# Side-chain changes in a minibinder against a DUF4183 domain-containing protein

The target was a DUF4183 domain-containing protein.

Target sequence: MATFGFFSGVVTAISNFWAGAEAPSECYKLMSVQNMDGNMVNFVITPTTYFVDHVMVNIGDPITGFYDANAPAPLIYPPQYRALVMSKASGNQNVKVDFFNSQLVSSDGTLKLNISPLTQIIQENGQAFTGNPANKNLVVIYGTVKIGNPYQTVPYKIIVLCTLL

Starting binder sequence: GKIILIPLSEEEQKKINYAAFENPDEIEVLSKDKVRIGDEIYAINLLRYKGKLYLMVQSRDGLRIYRIEE

Here is the predicted structure of the unmutated complex.
Amino acid sequence: MATFGFFSGVVTAISNFWAGAEAPSECYKLMSVQNMDGNMVNFVITPTTYFVDHVMVNIGDPITGFYDANAPAPLIYPPQYRALVMSKASGNQNVKVDFFNSQLVSSDGTLKLNISPLTQIIQENGQAFTGNPANKNLVVIYGTVKIGNPYQTVPYKIIVLCTLL
Amino acid sequence: GKIILIPLSEEEQKKINYAAFENPDEIEVLSKDKVRIGDEIYAINLLRYKGKLYLMVQSRDGLRIYRIEE
């Protein structure tokens, strides 16, 4: 069960990130994000970072980055986090990143999933996930919700974060 | 004494930035601040790494790290 931190803002810079002599540095980026209050976060983008829908992200794009809230991090400002999931803002879909329990309820208690035959269940690389998506860290892509406590949705997609197993 | 700021090369900056990412226990943050000048926000850290003092300054224009000497 992972605890996700997150930060939303606009991408202000993308630069190469040196990840040590043994790492292919061309595969790592530092993505700087700033919100409207002027708060900043630096996301380290690694080969295992999942970009929702595999979209290209450019300077100026609105984005939310998700990281492991329990991972050790230096106390520098801006905070520097290893990005687990990056989600570009879209006006026509919602994205939830959380652990979902055996009843498919998010760990923050706000969202319950009702899976339909049309719901795509995939892993980060877009291939089918044939196991049970319950009790896993998920990226959930959805539209409308049924109001309640928790809110309920029939999601469009569930991405099982297999890199976090 | 007089405080001297010596700009690090890009290679030297990479090593400190990598340490913050992989070995955060090697970075001691002594002070940090956020300063707005015009439309730009500067993130400023005073830090100790392997016994030496550094000033780390970040804005939208990028990251600059200086070694501090007296």

All structures and binding effects described here are computed predictions, not experimental findings.

## Round 1

The binder received lysine in place of helical Tyr18, which lay against target Trp18, Ala19 and Gly20, and phenylalanine in place of strand residue Gln58, which hydrogen-bonded to target Ser32 and Asn42 and touched Pro78. Predicted stability was essentially unchanged, and the parent sequence was kept. The binder shifted, bringing the lysine to target Ala21 and the ring against Leu30, Ser32, Asn42 and Pro78. New packing may have offset lost hydrogen bonds.

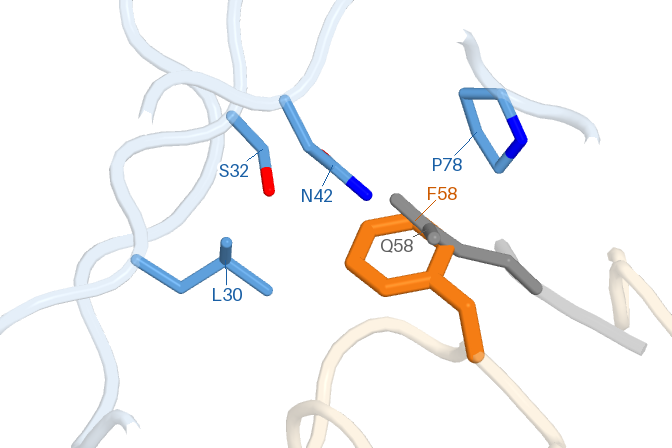
Phenylalanine in place of Gln58 near target Leu30, Ser32, Asn42 and Pro78, with the old side chain gray, the new one orange and target residues blue. In every panel, a dashed line is a polar contact in that particular model; only those that persist from model to model count as bonds in the text.

## Round 2

Phenylalanine was tried in place of both Ala20 and Lys32, and leucine in place of Arg60. These binder residues had touched, respectively, target Pro74, the Leu75 backbone and Tyr77, and Thr12. The combination was predicted to destabilize the complex and was dropped. No reliable binding geometry emerged, leaving the cause unresolved.

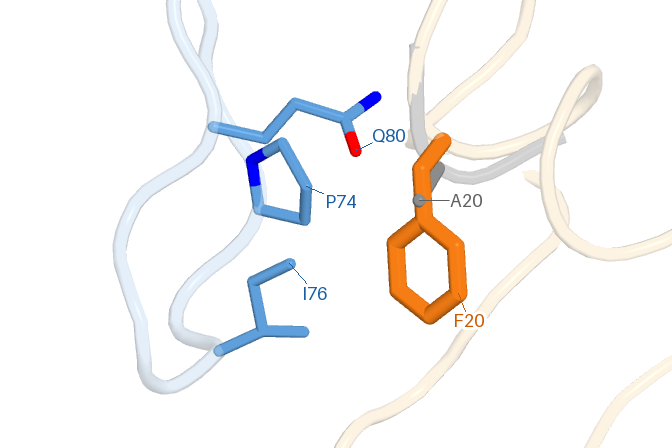
Phenylalanine in place of Ala20, near target Pro74, Ile76 and Gln80.

## Round 3

This round put lysine in place of binder Tyr18, glutamate in place of Lys32 and valine in place of Arg60, altering contacts with target Trp18 through Gly20, Leu75 and Tyr77, and Thr12. A destabilized complex was predicted, so the parent sequence stood. The binder could not be placed with confidence, although glutamate would be unable to donate the lysine's hydrogen bond to the target's Leu75 backbone.

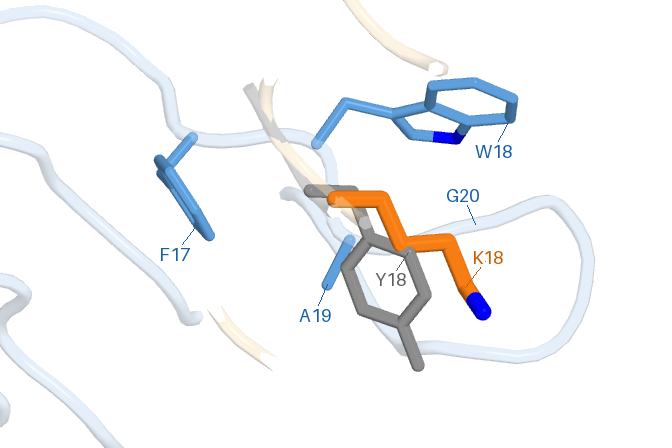
Lysine in place of Tyr18, beside target Phe17, Trp18, Ala19 and Gly20.

## Round 4

The binder took serine in place of Tyr18, leucine in place of Gln58 and glutamine in place of Arg60. The originals had met the target's Trp18 loop, its Ser32, Asn42 and Pro78, and its Thr12, respectively. Strong destabilization was predicted, with no dependable arrangement, and the changes were discarded. Losing an aromatic surface and hydrogen bonds together may have been costly.

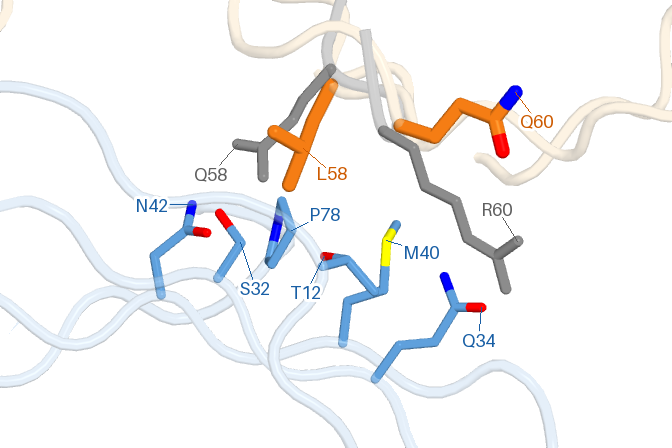
Leucine in place of Gln58 and glutamine in place of Arg60, overlaid on the parent's pose near target Thr12, Ser32, Asn42 and Pro78.

## Round 5

Glycine went in place of binder Ala43, a strand residue resting on target Tyr77 and Pro78. Glycine in place of Asp61 and lysine in place of Gly62 altered positions without steady target contacts. Together they were predicted to stabilize the complex, giving a new parent sequence.

Gly43 only grazed its former partners, while Gly61 formed a backbone hydrogen bond to target Ser32. Binder Gln58 gained one to the target's Tyr77 backbone. Removing side chains perhaps let the binder's sheet settle differently, but no change was tested alone.

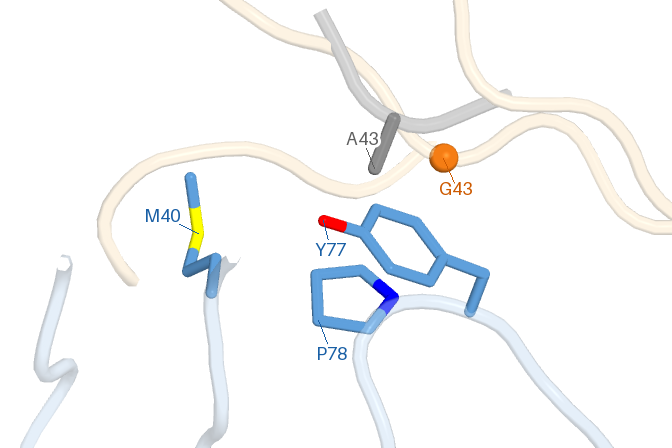
Glycine in place of Ala43, near target Met40, Tyr77 and Pro78.

## Round 6

Glutamine was introduced in place of binder Asn17, a helix residue that by now only brushed target Phe17 and Gln80, and in place of terminal Glu70, which had no steady partner. The pair was predicted to stabilize the complex and was carried forward. Gln17 packed against target Phe17, plausibly through its extra methylene. Gln70 made no steady contact, though removing a negative charge could also have mattered.

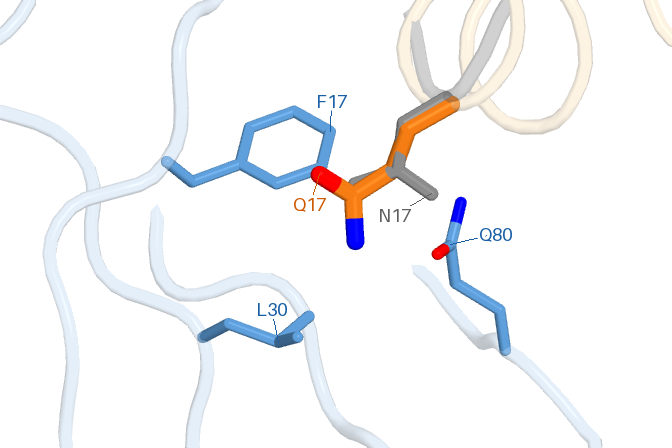
Glutamine in place of Asn17, near target Phe17, Leu30 and Gln80.

## Round 7

Proline in place of binder Lys34 accompanied alanine in place of Gly43. The lysine had hydrogen-bonded to the target's Gly38 backbone and Asn39 and leaned on Tyr77; the glycine had scarcely reached Tyr77 and Pro78. The prediction was a greatly destabilized complex with no trustworthy geometry, and neither change was kept. Proline cannot donate those bonds and may also have distorted the strand.

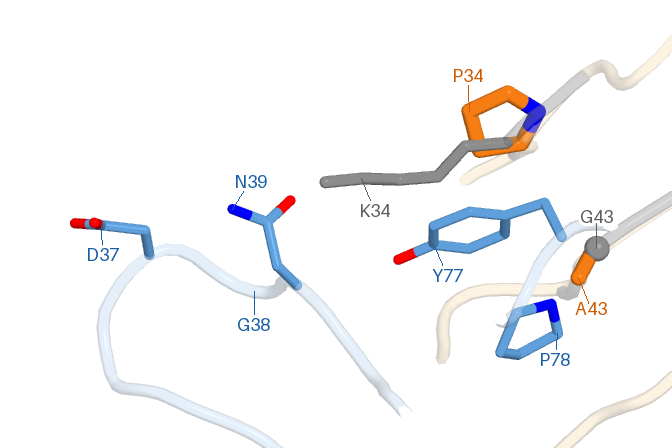
Proline in place of Lys34 and alanine in place of Gly43, overlaid on the parent's pose near target Gly38, Asn39, Tyr77 and Pro78.

## Round 8

The binder was given asparagine in place of Phe21, lysine in place of Val29 and glutamate in place of Ile41. Phe21 had packed against target Phe17, Val44 and Arg82, Val29 against Leu75, and Ile41 against Gly38. The set was predicted to destabilize the complex severely and was abandoned. Its binding mode was uncertain, but polar groups would be poor substitutes on these largely nonpolar surfaces.

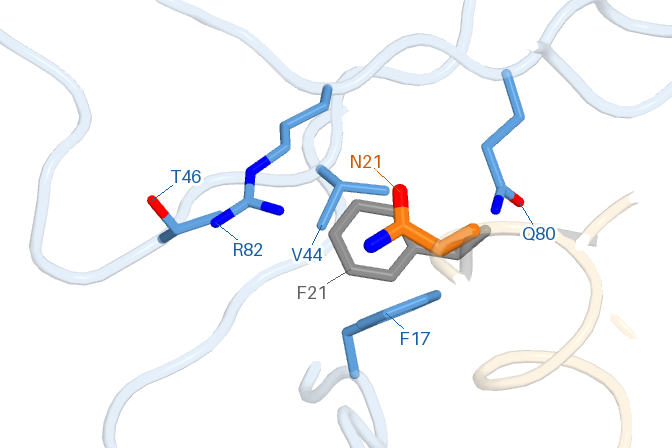
Asparagine in place of Phe21, near target Phe17, Val44 and Arg82.

## Round 9

Proline was tested in place of binder Lys32, which bonded to the target's Leu75 backbone and touched Ile76, with tyrosine in place of Ile41, which lay on target Gly38. The pair was predicted to leave stability about the same and was not adopted. Pro32 made only glancing contact, whereas Tyr41 covered target Gly38 and Met40. Either the effects cancelled or the lysine's bond mattered little.

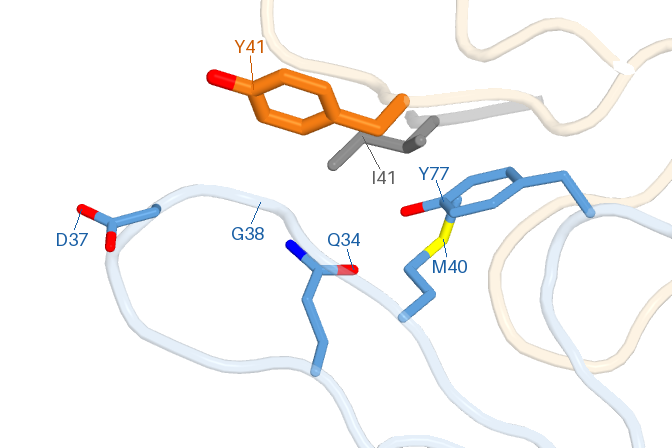
Tyrosine in place of Ile41, near target Gly38, Met40 and Tyr77.

## Round 10

Leucine stood in place of binder Lys34, the partner of target Gly38, Asn39 and Tyr77, and tyrosine in place of Arg36, which skimmed target Asp37 and Gly38. Marked destabilization was predicted, and the parent sequence remained. No convincing pose was found. As in round 7, position 34 had lost its hydrogen-bond donor, a possible shared cause.

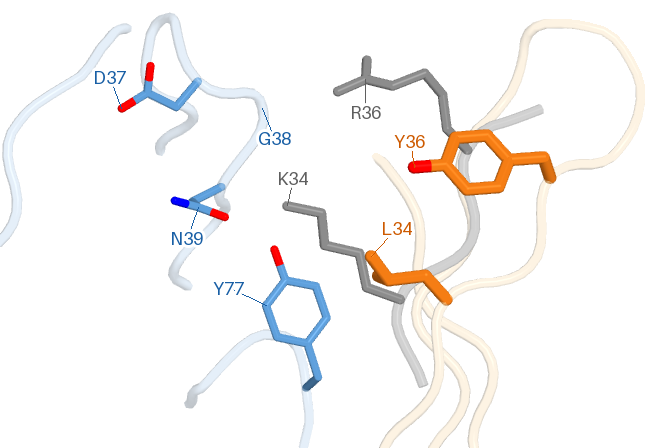
Leucine in place of Lys34 and tyrosine in place of Arg36, overlaid on the parent's pose near target Asp37, Gly38, Asn39 and Tyr77.

## Round 11

Glutamate was used in place of both Lys34 and Ile41, binder residues that met the target at Gly38 and, for the lysine, Asn39 and Tyr77. These changes were predicted to destabilize the complex and were set aside. Glu34 still touched target Tyr77 but lost the hydrogen bonds, and Glu41 made little contact. Carboxylates probably suited neither the target's backbone carbonyls nor its nearby Asp37.

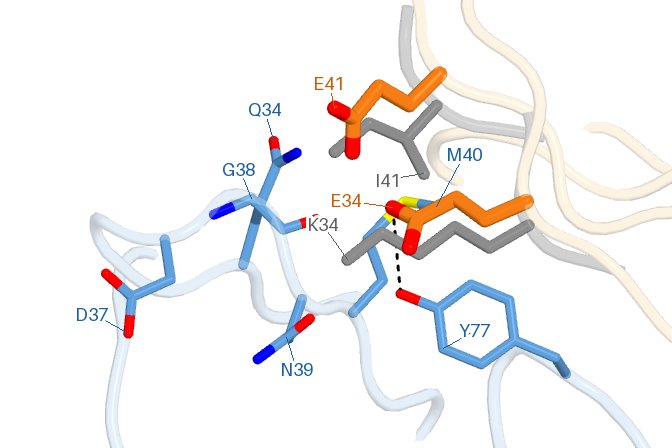
Glutamate in place of Lys34 and Ile41, near target Asp37, Gly38, Asn39, Met40 and Tyr77.

## Round 12

Leucine went in place of binder Ala20, now only faintly touching target Pro74 and Gln80. Phenylalanine went in place of Gln58, which bonded to the target's Tyr77 backbone and rested on Pro78. Predicted to stabilize the complex, this variant became the parent sequence.

Leu20 reached target Pro74 and Ile76, and Phe58 packed against Asn42 and Pro78. Added nonpolar contact likely outweighed the lost bond. Phe58 had brought no net gain in round 1, so its value may depend on the accompanying residues.

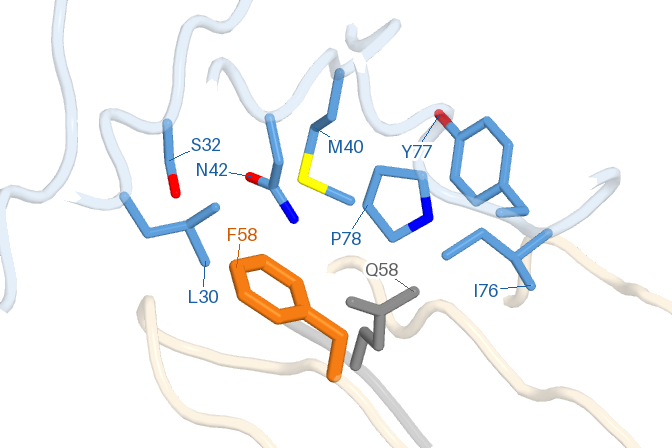
Phenylalanine in place of Gln58, near target Met40, Asn42, Tyr77 and Pro78.

## Round 13

The binder carried valine in place of Tyr18, alanine in place of Leu20 and aspartate in place of Pro24. The tyrosine had covered target Trp18 through Gly20, the leucine Pro74 and Ile76, and the proline Pro74. A large destabilization was predicted, and the parent sequence was retained. The pose was unreliable, but reduced bulk and an added charge may have spoiled packing on the target's proline-rich loop.

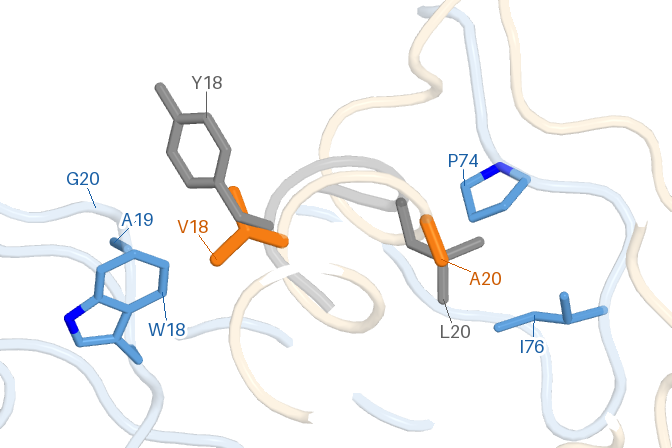
Valine in place of Tyr18 and alanine in place of Leu20, overlaid on the parent's pose near target Trp18, Ala19, Pro74 and Ile76.

## Round 14

Arginine in place of Lys14 and lysine in place of Tyr18 changed binder helix residues that both touched target Trp18, the tyrosine also reaching Ala19 and Gly20. Glutamine in place of Met56 changed a strand contact with target Ile76. The combination was predicted to stabilize the complex, and all three were carried forward.

Arg14 packed against target Trp18 and Ala19, hydrogen-bonded to the Ala19 backbone and formed a salt bridge with target Glu22. Binder Glu10 and Gln13 also reached this loop, while Lys18 kept only Trp18 and Gln56 drew back from Ile76. Arginine's long reach and broad guanidinium group offered a likely, though unisolated, explanation.

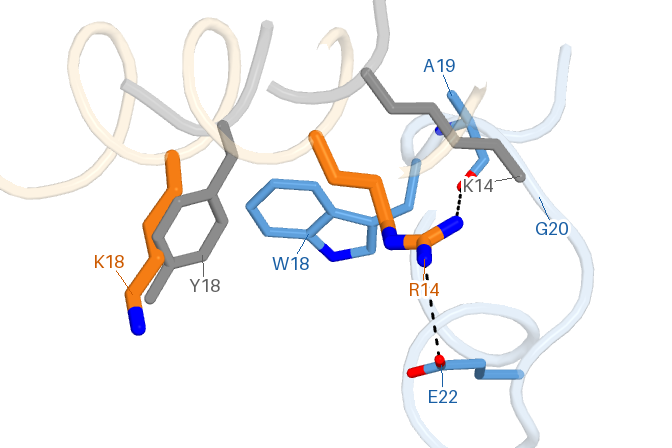
Arginine in place of Lys14 and lysine in place of Tyr18, beside target Trp18, Ala19, Gly20 and Glu22.

## Round 15

Starting residues returned to the binder: alanine in place of Leu20, glutamine in place of Phe58 and glycine in place of Lys62. Leu20 had touched target Pro74, Phe58 had touched Met40, Asn42 and Pro78, and Lys62 had grazed Ser15. Reverting them was predicted to destabilize the complex sharply, so the parent sequence stayed.

Gln58 regained hydrogen bonds to target Ser32 and Asn42, but Ala20 hardly reached Pro74, and binder Glu10 and Gln13 lost their contacts. The restored bonds apparently could not compensate for the lost packing.

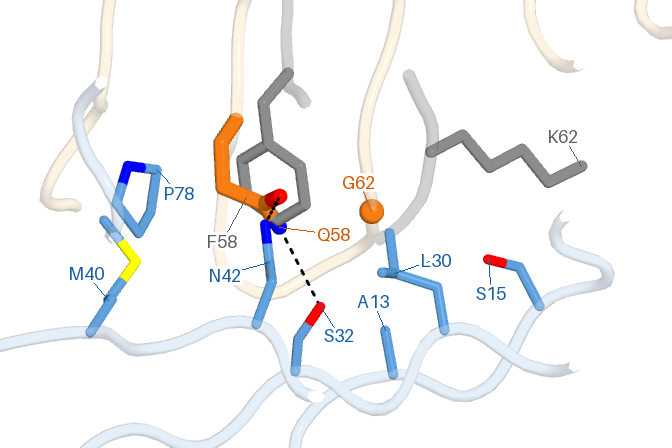
Glutamine in place of Phe58 and glycine in place of Lys62, near target Ser15, Ser32, Met40, Asn42 and Pro78.

## Round 16

Histidine was tried in place of binder Arg14, the partner of target Trp18, Ala19 and Glu22, with leucine in place of Pro24, a loop residue on target Pro72, Ala73 and Pro74. Destabilization was predicted, and neither was adopted. Leu24 preserved the proline's contacts, but His14 kept only Trp18. The missing salt bridge and backbone bond were the likelier cause.

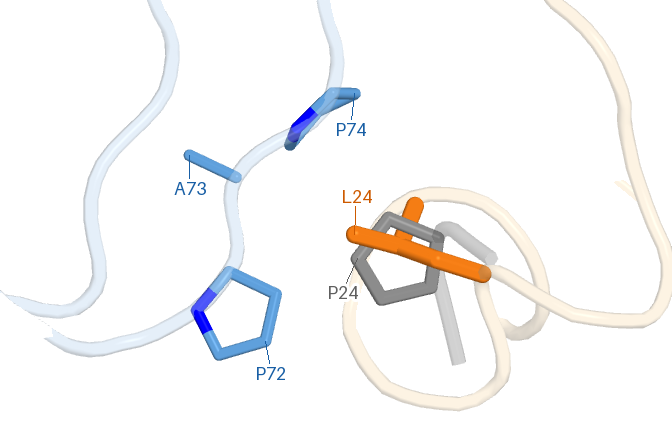
Leucine in place of Pro24, beside target Pro72, Ala73 and Pro74.

## Round 17

The binder received serine in place of Asn45, which touched target Ile76 and bonded to the Tyr77 backbone, and isoleucine in place of Leu63, which touched target Leu30. The pair was predicted to destabilize the complex greatly and was dropped. Both new residues kept the old partners, so local contacts did not explain the result, although binder Glu10 and Gln13 again lost theirs.

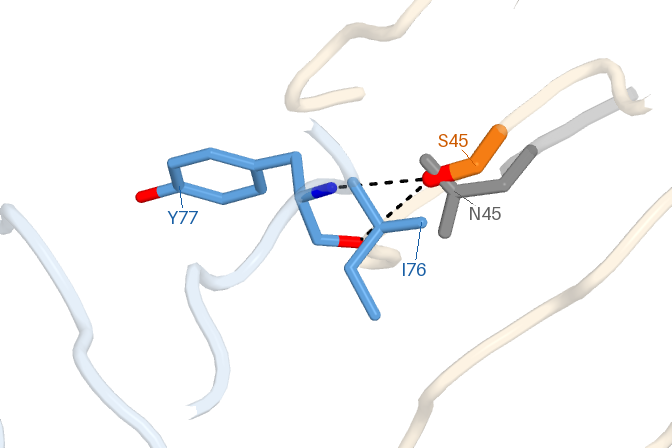
Serine in place of Asn45, beside target Ile76 and Tyr77.

## Round 18

This variant had lysine in place of binder Arg14, phenylalanine in place of Lys18 and glycine in place of Lys62. Arg14 had engaged target Trp18, Ala19 and Glu22, Lys18 had touched Trp18, and Lys62 had brushed Ser15. Severe destabilization was predicted, leaving the parent sequence in place. No credible pose formed; positive charge alone may not have reproduced arginine's interactions, but the other changes could also have contributed.

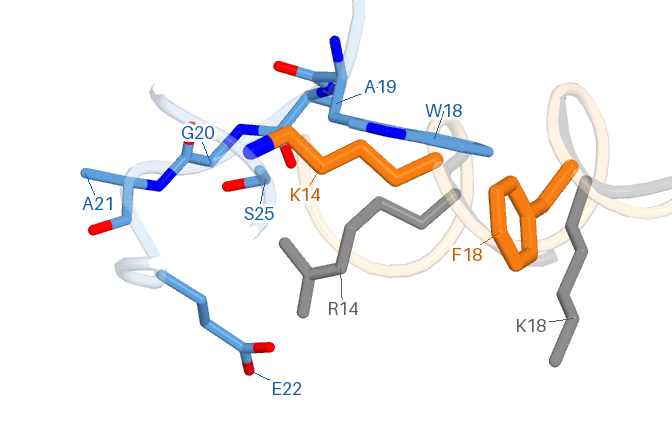
Lysine in place of Arg14 and phenylalanine in place of Lys18, overlaid on the parent's pose near target Trp18, Ala19, Gly20 and Glu22.

## The resulting binder

The best design was that of round 14, which also carried the changes of rounds 5, 6 and 12. Its interface was confidently modelled, and its complex was predicted to be far more stable than the starting one.

Final binder sequence: GKIILIPLSEEEQRKIQKALFENPDEIEVLSKDKVRIGDEIYGINLLRYKGKLYLQVFSRGKLRIYRIEQ

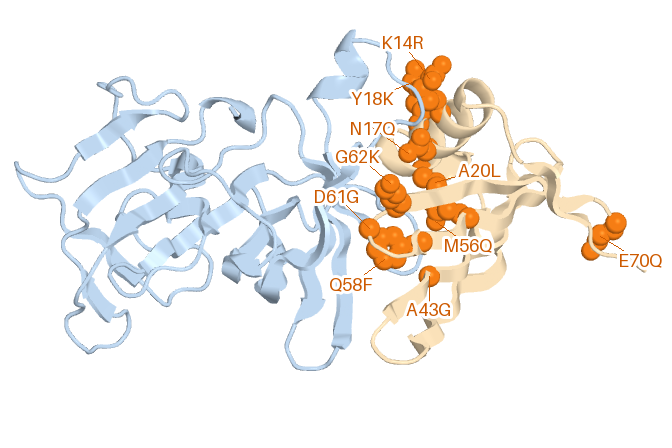
The final complex, with the target pale blue, the binder pale orange and side chains that differ from the start as orange spheres.

## What the target wants from a binder

Along the target loop from Phe17 to Glu22, the predictions favored long polar side chains that both packed and hydrogen-bonded, notably binder Arg14 and Gln17. Beside them, aromatic Phe21 covered target Phe17, Trp18, Val44 and Arg82.

On the target loop from Pro72 to Pro78, they favored nonpolar contact from binder Leu20, Pro24 and Val29, with Asn45 bonding to the Tyr77 backbone. Binder Phe58 and Leu63 extended the packing to target Met40, Asn42 and Leu30. A long, positive donor at binder position 34 suited target Gly38 and Tyr77, and the favored sequence had glycines at 43 and 61.

The predictions argued against losing that donor, shrinking Leu20, putting acids near target Asp37 and Gly38, and making the nonpolar contacts polar. Even modest changes at binder positions 45 and 63 fared poorly together. Because changes always came in groups, each single-position preference remains an inference.